The target is an iron-binding zinc finger CDGSH type domain-containing protein from Cnidaria.

Target sequence: MKVFHYCDATVIAAKEPFQVELVEGKKYSWCKCGLSKKQPFCDGRHKVTQIKPVRFVAEVTSSEIFLCGCKQTGSPPFCDGTHATEKVQCANL

Starting minibinder: GISPKARRKAARAFLRIYRRMLEISRRYGKPSLSELPVINGRMQNALIDFRKARRAIRFFREEKRKFPLFARDLEEAIRILEELERQ

All structures and binding outcomes here are computed predictions, with no experimental measurements behind them.

## Step 1: Y18N

Y18N is predicted to weaken binding relative to the starting design, the first incumbent. Binder Tyr18, on helix 1, rests against target Glu64 and Phe66. The variant cannot be placed reliably, perhaps because the short, polar asparagine cannot replace an aromatic ring beside Phe66.

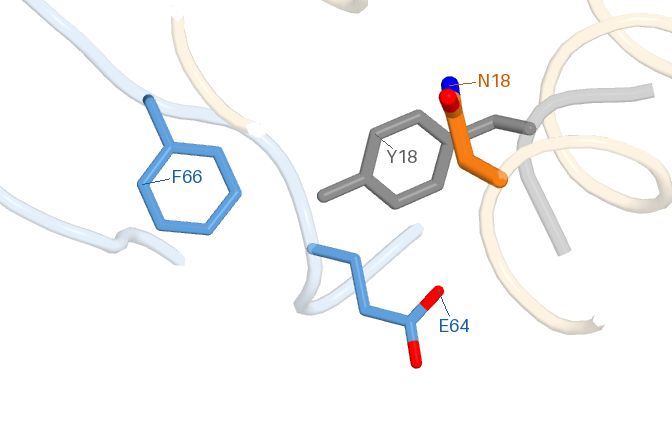
Y18N beside target Glu64 and Phe66, with the old side chain gray, the new one orange and target residues blue. Throughout, dashed lines are the polar contacts of just the one model drawn; a bond that most other predictions lack is treated as absent in the text.

## Step 2: M21Q

M21Q is disfavored by the calculation. Binder Met21, on helix 1, has no persistent target contact, yet glutamine leaves the binding mode uncertain. The contacts do not explain this.

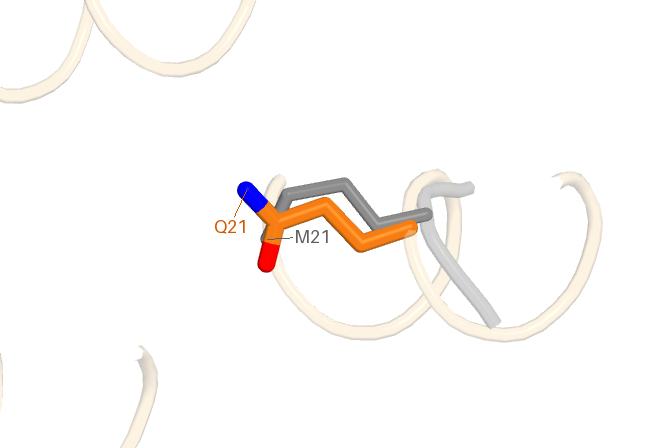
M21Q, with no target residue near enough to draw.

## Step 3: G41Y

G41Y is predicted to destabilize the complex. Binder Gly41, on helix 2, only grazes target Phe78 and Cys79, and the variant finds no convincing fit. Glycine may permit a close approach that a ring obstructs.

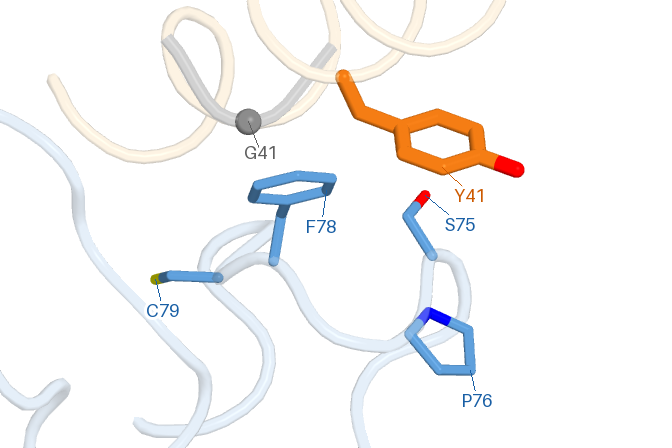
G41Y with target Ser75, Pro76, Phe78 and Cys79.

## Step 4: A11R

A11R is predicted to be deleterious. The methyl of binder Ala11, on helix 1, meets target Val60. With arginine the complex is poorly defined, suggesting that this small nonpolar contact does not suit a long, charged side chain.

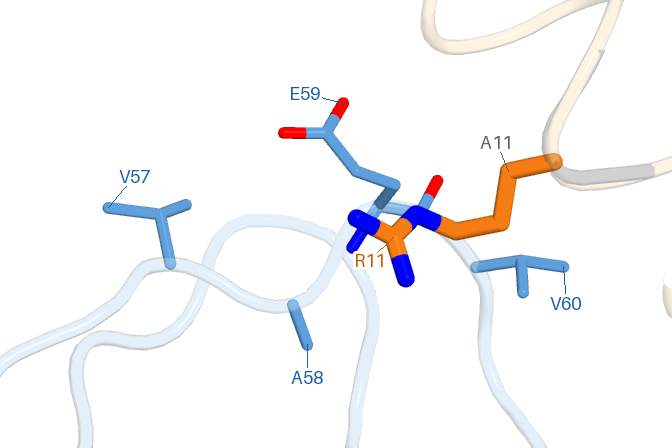
A11R overlaid on the incumbent's pose, with target Val57, Ala58, Glu59 and Val60.

## Step 5: V38A

V38A is predicted to strengthen binding greatly and becomes the incumbent. On binder helix 2, Val38 touches target Asp80 and Gly81, whereas alanine touches only Asp80. New contacts appear elsewhere: binder Leu15, Pro37 and Arg42 reach target Val60, Pro17 and Asp80, respectively. Trimming this side chain plausibly lets both helices settle against the target, so a local loss can benefit the wider interface.

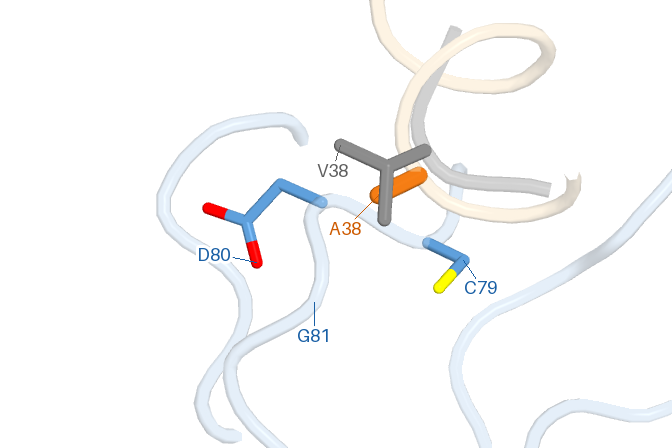
V38A with target Cys79, Asp80 and Gly81.

## Step 6: G41I

G41I is strongly disfavored by the calculation. Binder Gly41 still skims target Phe78 and Cys79, while isoleucine yields no dependable arrangement. As with tyrosine, lack of room is the likely cause.

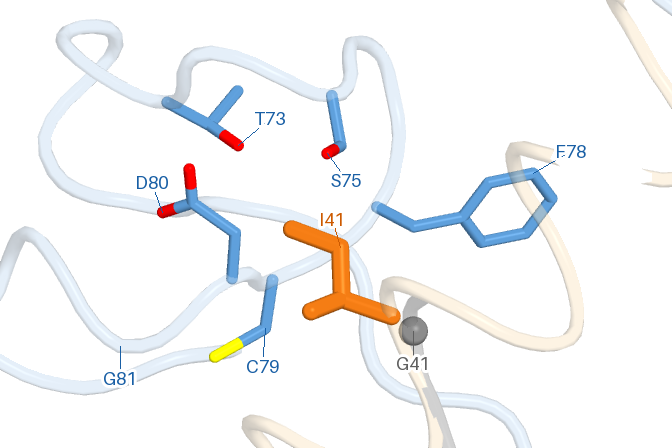
G41I overlaid on the incumbent's pose, with target residues including Phe78, Cys79 and Asp80.

## Step 7: A38L

A38L is predicted to destabilize the complex severely. Binder Ala38 sits against target Asp80, and with leucine the binder's placement becomes uncertain. Alanine's advantage over both valine and leucine suggests that this target loop leaves little space.

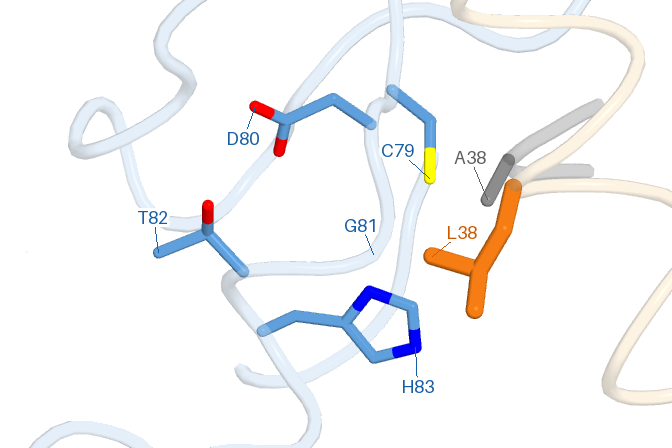
A38L overlaid on the incumbent's pose, with target Cys79 through His83.

## Step 8: Q44V

Q44V is predicted to weaken binding sharply. Binder Gln44, on helix 2, lies against target Ile65 and Phe78, but the variant has no reliable fit. Although nonpolar like those partners, valine may be too short to reach them, and its branching near the backbone suits helices poorly.

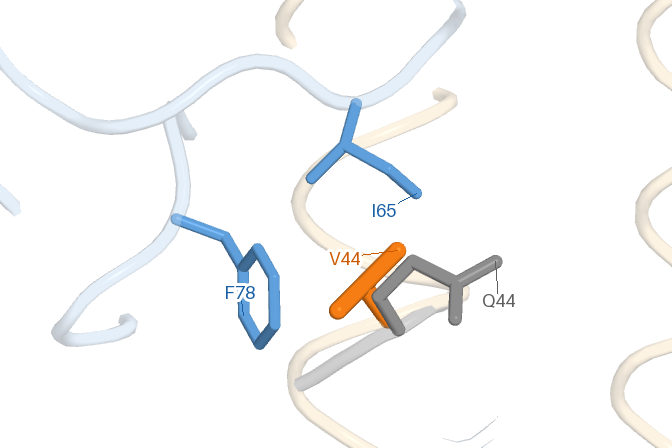
Q44V overlaid on the incumbent's pose, with target Ile65 and Phe78.

## Step 9: R8A+R12P

R8A+R12P is predicted to be highly deleterious. Both arginines, on binder helix 1, form salt bridges with target Glu24; Arg8 also touches target Glu59, and Arg12 target Val60. No trustworthy complex emerges without them. Lost charge pairing or helix disruption by proline could be responsible, and this step cannot separate the two.

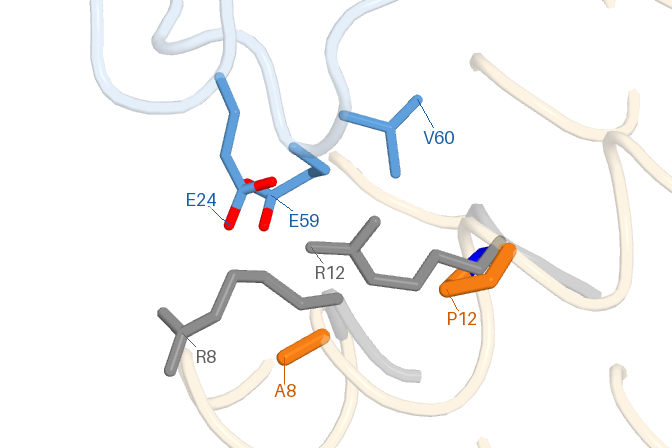
R8A+R12P overlaid on the incumbent's pose, with target Glu24, Glu59 and Val60.

## Step 10: Q44M

Q44M is favored by the calculation and joins V38A in the incumbent. Binder Met44 keeps glutamine's partners, target Ile65 and Phe78, although binder Arg12 loses contact with target Val60. Methionine offers similar reach without a polar amide, which probably suits this hydrophobic patch while supplying the length valine lacks.

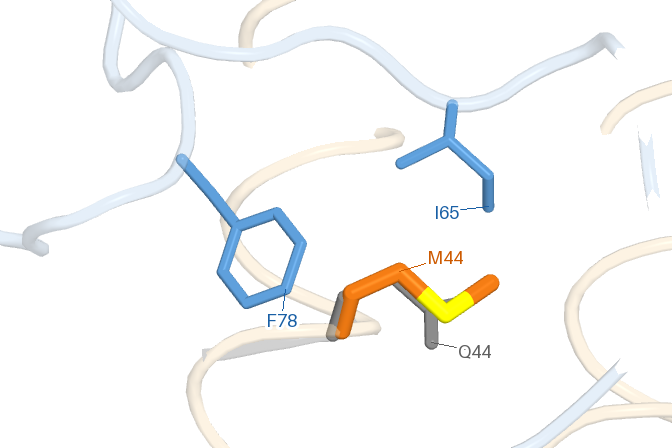
Q44M with target Ile65 and Phe78.

## Step 11: L15I+A38P

L15I+A38P is predicted to weaken binding greatly. On binder helix 1, Ile15 retains leucine's contacts with target Val60 and Ser62. Binder Pro38 keeps target Asp80 and adds Cys79 and Gly81, so extra contacts need not mean a better fit. Proline may crowd the loop or strain helix 2, but neither substitution is tested alone.

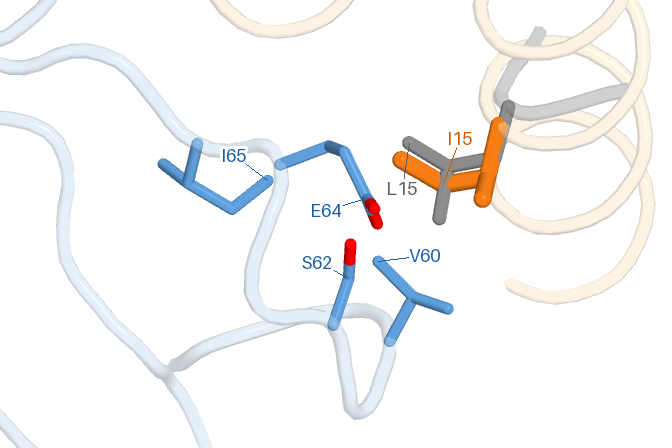
L15I with target Val60, Ser62, Glu64 and Ile65.

## Step 12: R55P

The calculation strongly disfavors R55P. Binder Arg55, on helix 3, hydrogen-bonds to the backbone of target Gly74, whereas proline makes no lasting contact. Lacking a backbone NH, proline may also disturb the helix.

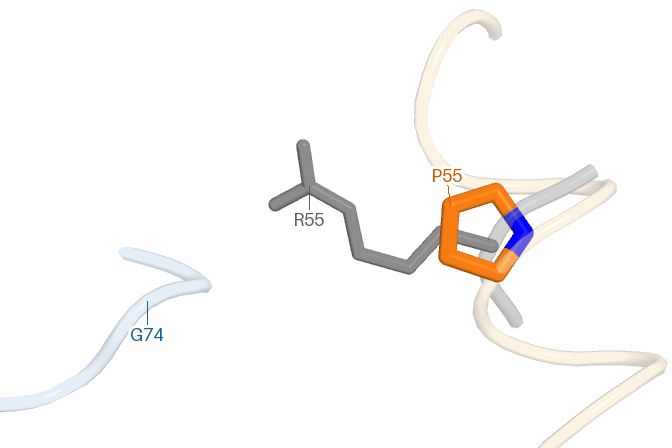
R55P with target Gly74.

## Step 13: M44Y

M44Y is predicted to destabilize the complex. Binder Tyr44 keeps target Ile65 and Phe78 and adds Val60. However, binder Arg19 loses its packing and salt bridge with target Glu64, and binder Arg42 its packing against target Asp80. Accommodating tyrosine may shift the binder away from these partners.

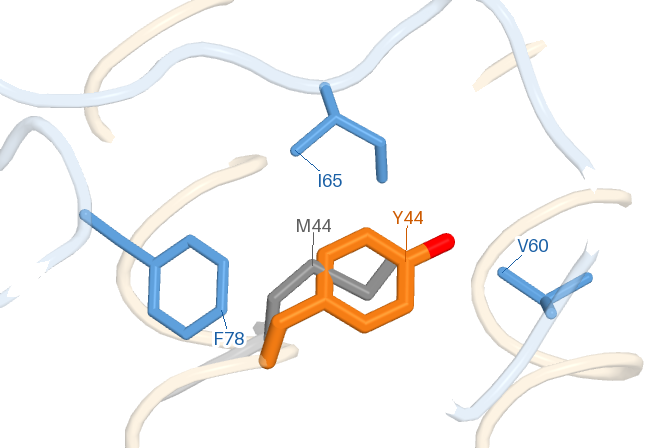
M44Y with target Val60, Ile65 and Phe78.

## Step 14: P37M+K52N

P37M+K52N is predicted to be deleterious. On binder helix 2, Met37 keeps target Pro17 and Phe66 and adds Cys79; on helix 3, Asn52 loses lysine's glancing contact with target Gly74. Binder Arg42 gains a salt bridge to target Asp80, but binder Ala11, Tyr18 and Ala38 lose target Val60, Phe66 and Asp80, respectively. These scattered losses suggest altered seating, which either substitution could cause.

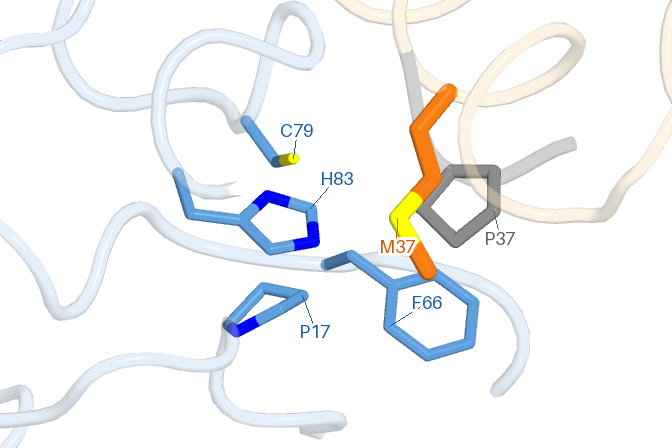
P37M with target Pro17, Phe66, Cys79 and His83.

## Step 15: N45R

N45R is predicted to be roughly neutral, so the incumbent stays. Binder Asn45, on helix 2, touches target Ser75 and hydrogen-bonds to the backbones of Ser75 and Pro76. Arginine keeps all but the Ser75 hydrogen bond, while binder Leu15 loses target Ser62. These losses appear tolerable.

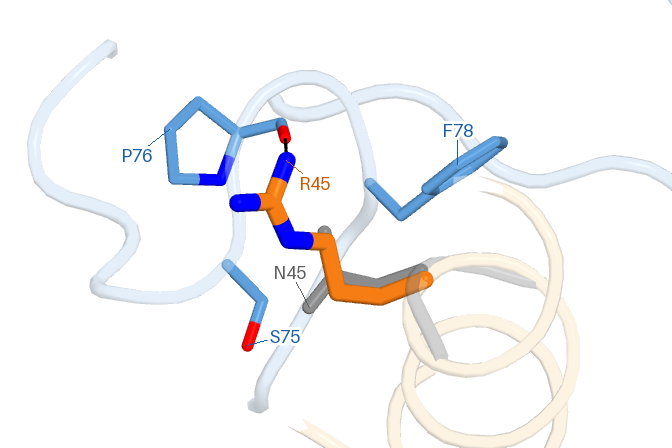
N45R with target Ser75, Pro76 and Phe78.

## Step 16: N45S+K52R

N45S+K52R is predicted to stabilize the complex, and both substitutions are carried forward. Binder Ser45 now rests against target Phe78. Where lysine only brushes target Gly74, binder Arg52 takes over asparagine's role, touching target Ser75 and hydrogen-bonding to the Ser75 and Pro76 backbones. Binder Leu15 loses target Ser62. The smaller serine may make room for arginine's hydrogen-bond donors, but the credit belongs to the pair.

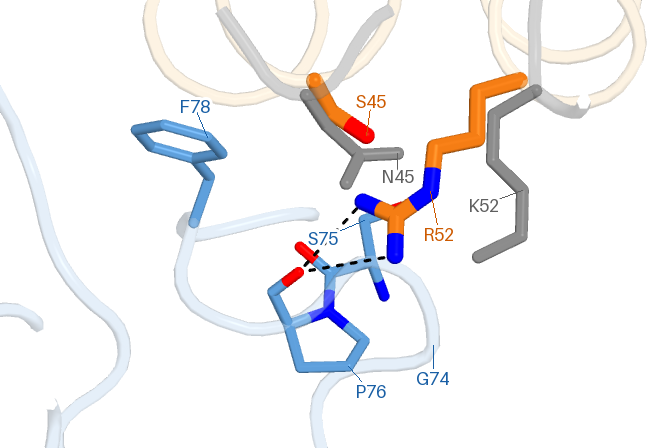
N45S+K52R with target Gly74, Ser75, Pro76 and Phe78.

## Step 17: M44F

M44F is predicted to leave binding about unchanged and is not kept. Like methionine, binder Phe44 contacts target Ile65 and Phe78. Binder Leu15 regains target Ser62, and binder Asn40 adds a hydrogen bond to the backbone of target Phe66. A ring apparently fits, hinting that tyrosine's difficulty is its hydroxyl, although the incumbent differs between those steps.

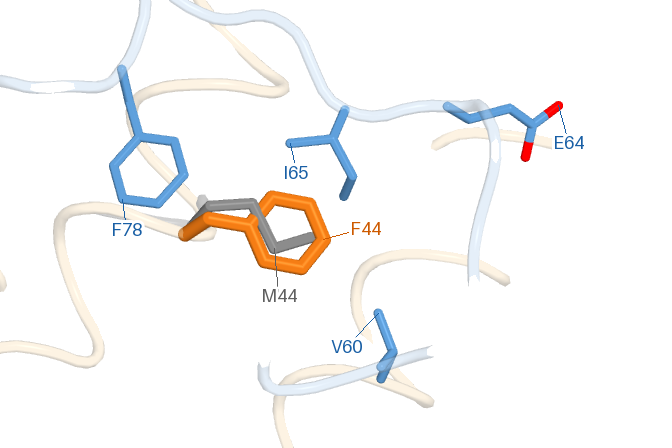
M44F with target Val60, Glu64, Ile65 and Phe78.

## Step 18: P37E+N40Q

P37E+N40Q is disfavored by the calculation. On binder helix 2, Glu37 keeps target Phe66 but loses Pro17, while Gln40 keeps the hydrogen bond to target Glu64's backbone but loses Phe66. Binder Tyr18, Arg19 and Met44 also lose packing against target Phe66, Glu64 and Ile65, respectively. Helix 1 gains contacts with target Glu59 and Ser62, but these seemingly cannot offset the lost nonpolar packing. Each substitution's share is unknown.

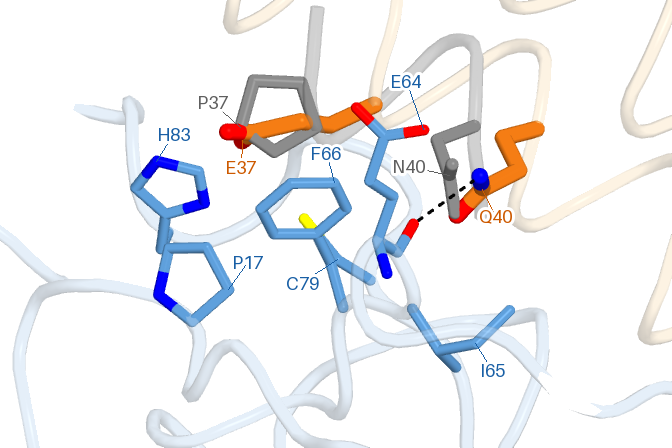
P37E+N40Q with target residues including Pro17, Glu64, Ile65 and Phe66.

## Step 19: R42M

R42M is predicted to be essentially neutral, and the incumbent stands. On binder helix 2, methionine preserves arginine's packing against target Asp80 but not the hydrogen bond to its backbone. Binder Arg55 gains hydrogen bonds to target Ser75 and the Gly74 backbone, which may compensate.

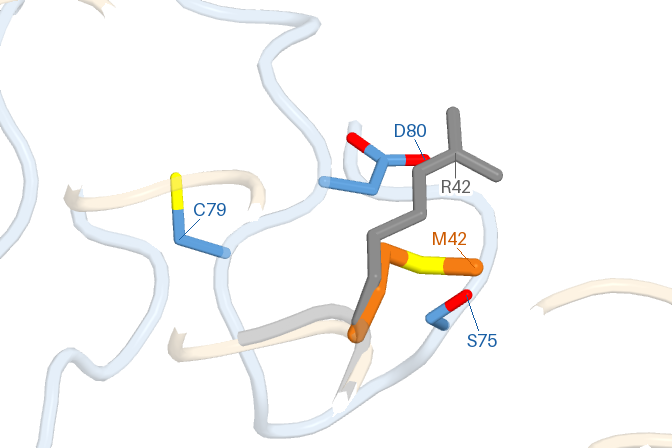
R42M with target Ser75, Cys79 and Asp80.

## What the predictions favor

The best design carries V38A+Q44M+N45S+K52R. The calculation favors it far above the start and models its interface with confidence.

Final sequence: GISPKARRKAARAFLRIYRRMLEISRRYGKPSLSELPAINGRMMSALIDFRRARRAIRFFREEKRKFPLFARDLEEAIRILEELERQ

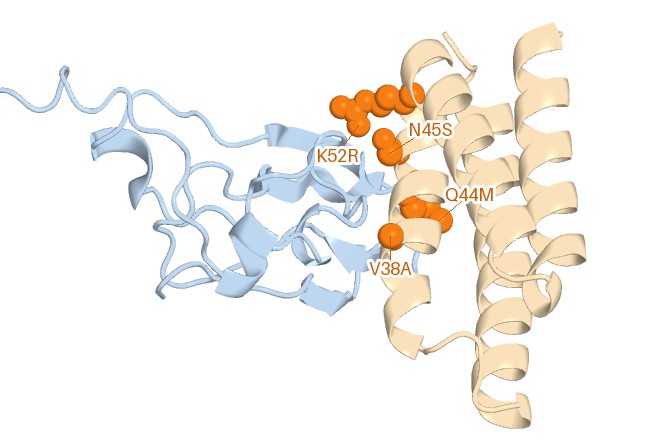
The final complex, with the target pale blue, the binder pale orange and side chains that differ from the start as orange spheres.

On binder helix 1, the favored design sets positive charges against target glutamates: Arg7 with Glu59, Arg8 and Arg12 with Glu24, and Arg19 with Glu64. Among them, the binder's small Ala11 and nonpolar Leu15 cover target Val60, and its aromatic Tyr18 meets target Phe66.

On binder helix 2, the predictions favor small residues at 38 and 41, beside the target loop around Asp80, and a nonpolar side chain with reach at 44, methionine or phenylalanine, against target Ile65 and Phe78. Binder Ile48 adds to that patch, while binder Pro37 and Asn40 contact target Phe66. Position 42 accepts arginine or methionine. Binder Ser45 is favored together with Arg52, which reaches from helix 3 to the target backbone at Ser75 and Pro76.

The predictions argue against bulk at binder positions 11, 38 and 41, asparagine at 18, glutamine at 21, and valine or tyrosine at 44. They also counsel against new prolines in the helices, since every variant carrying one is strongly disfavored.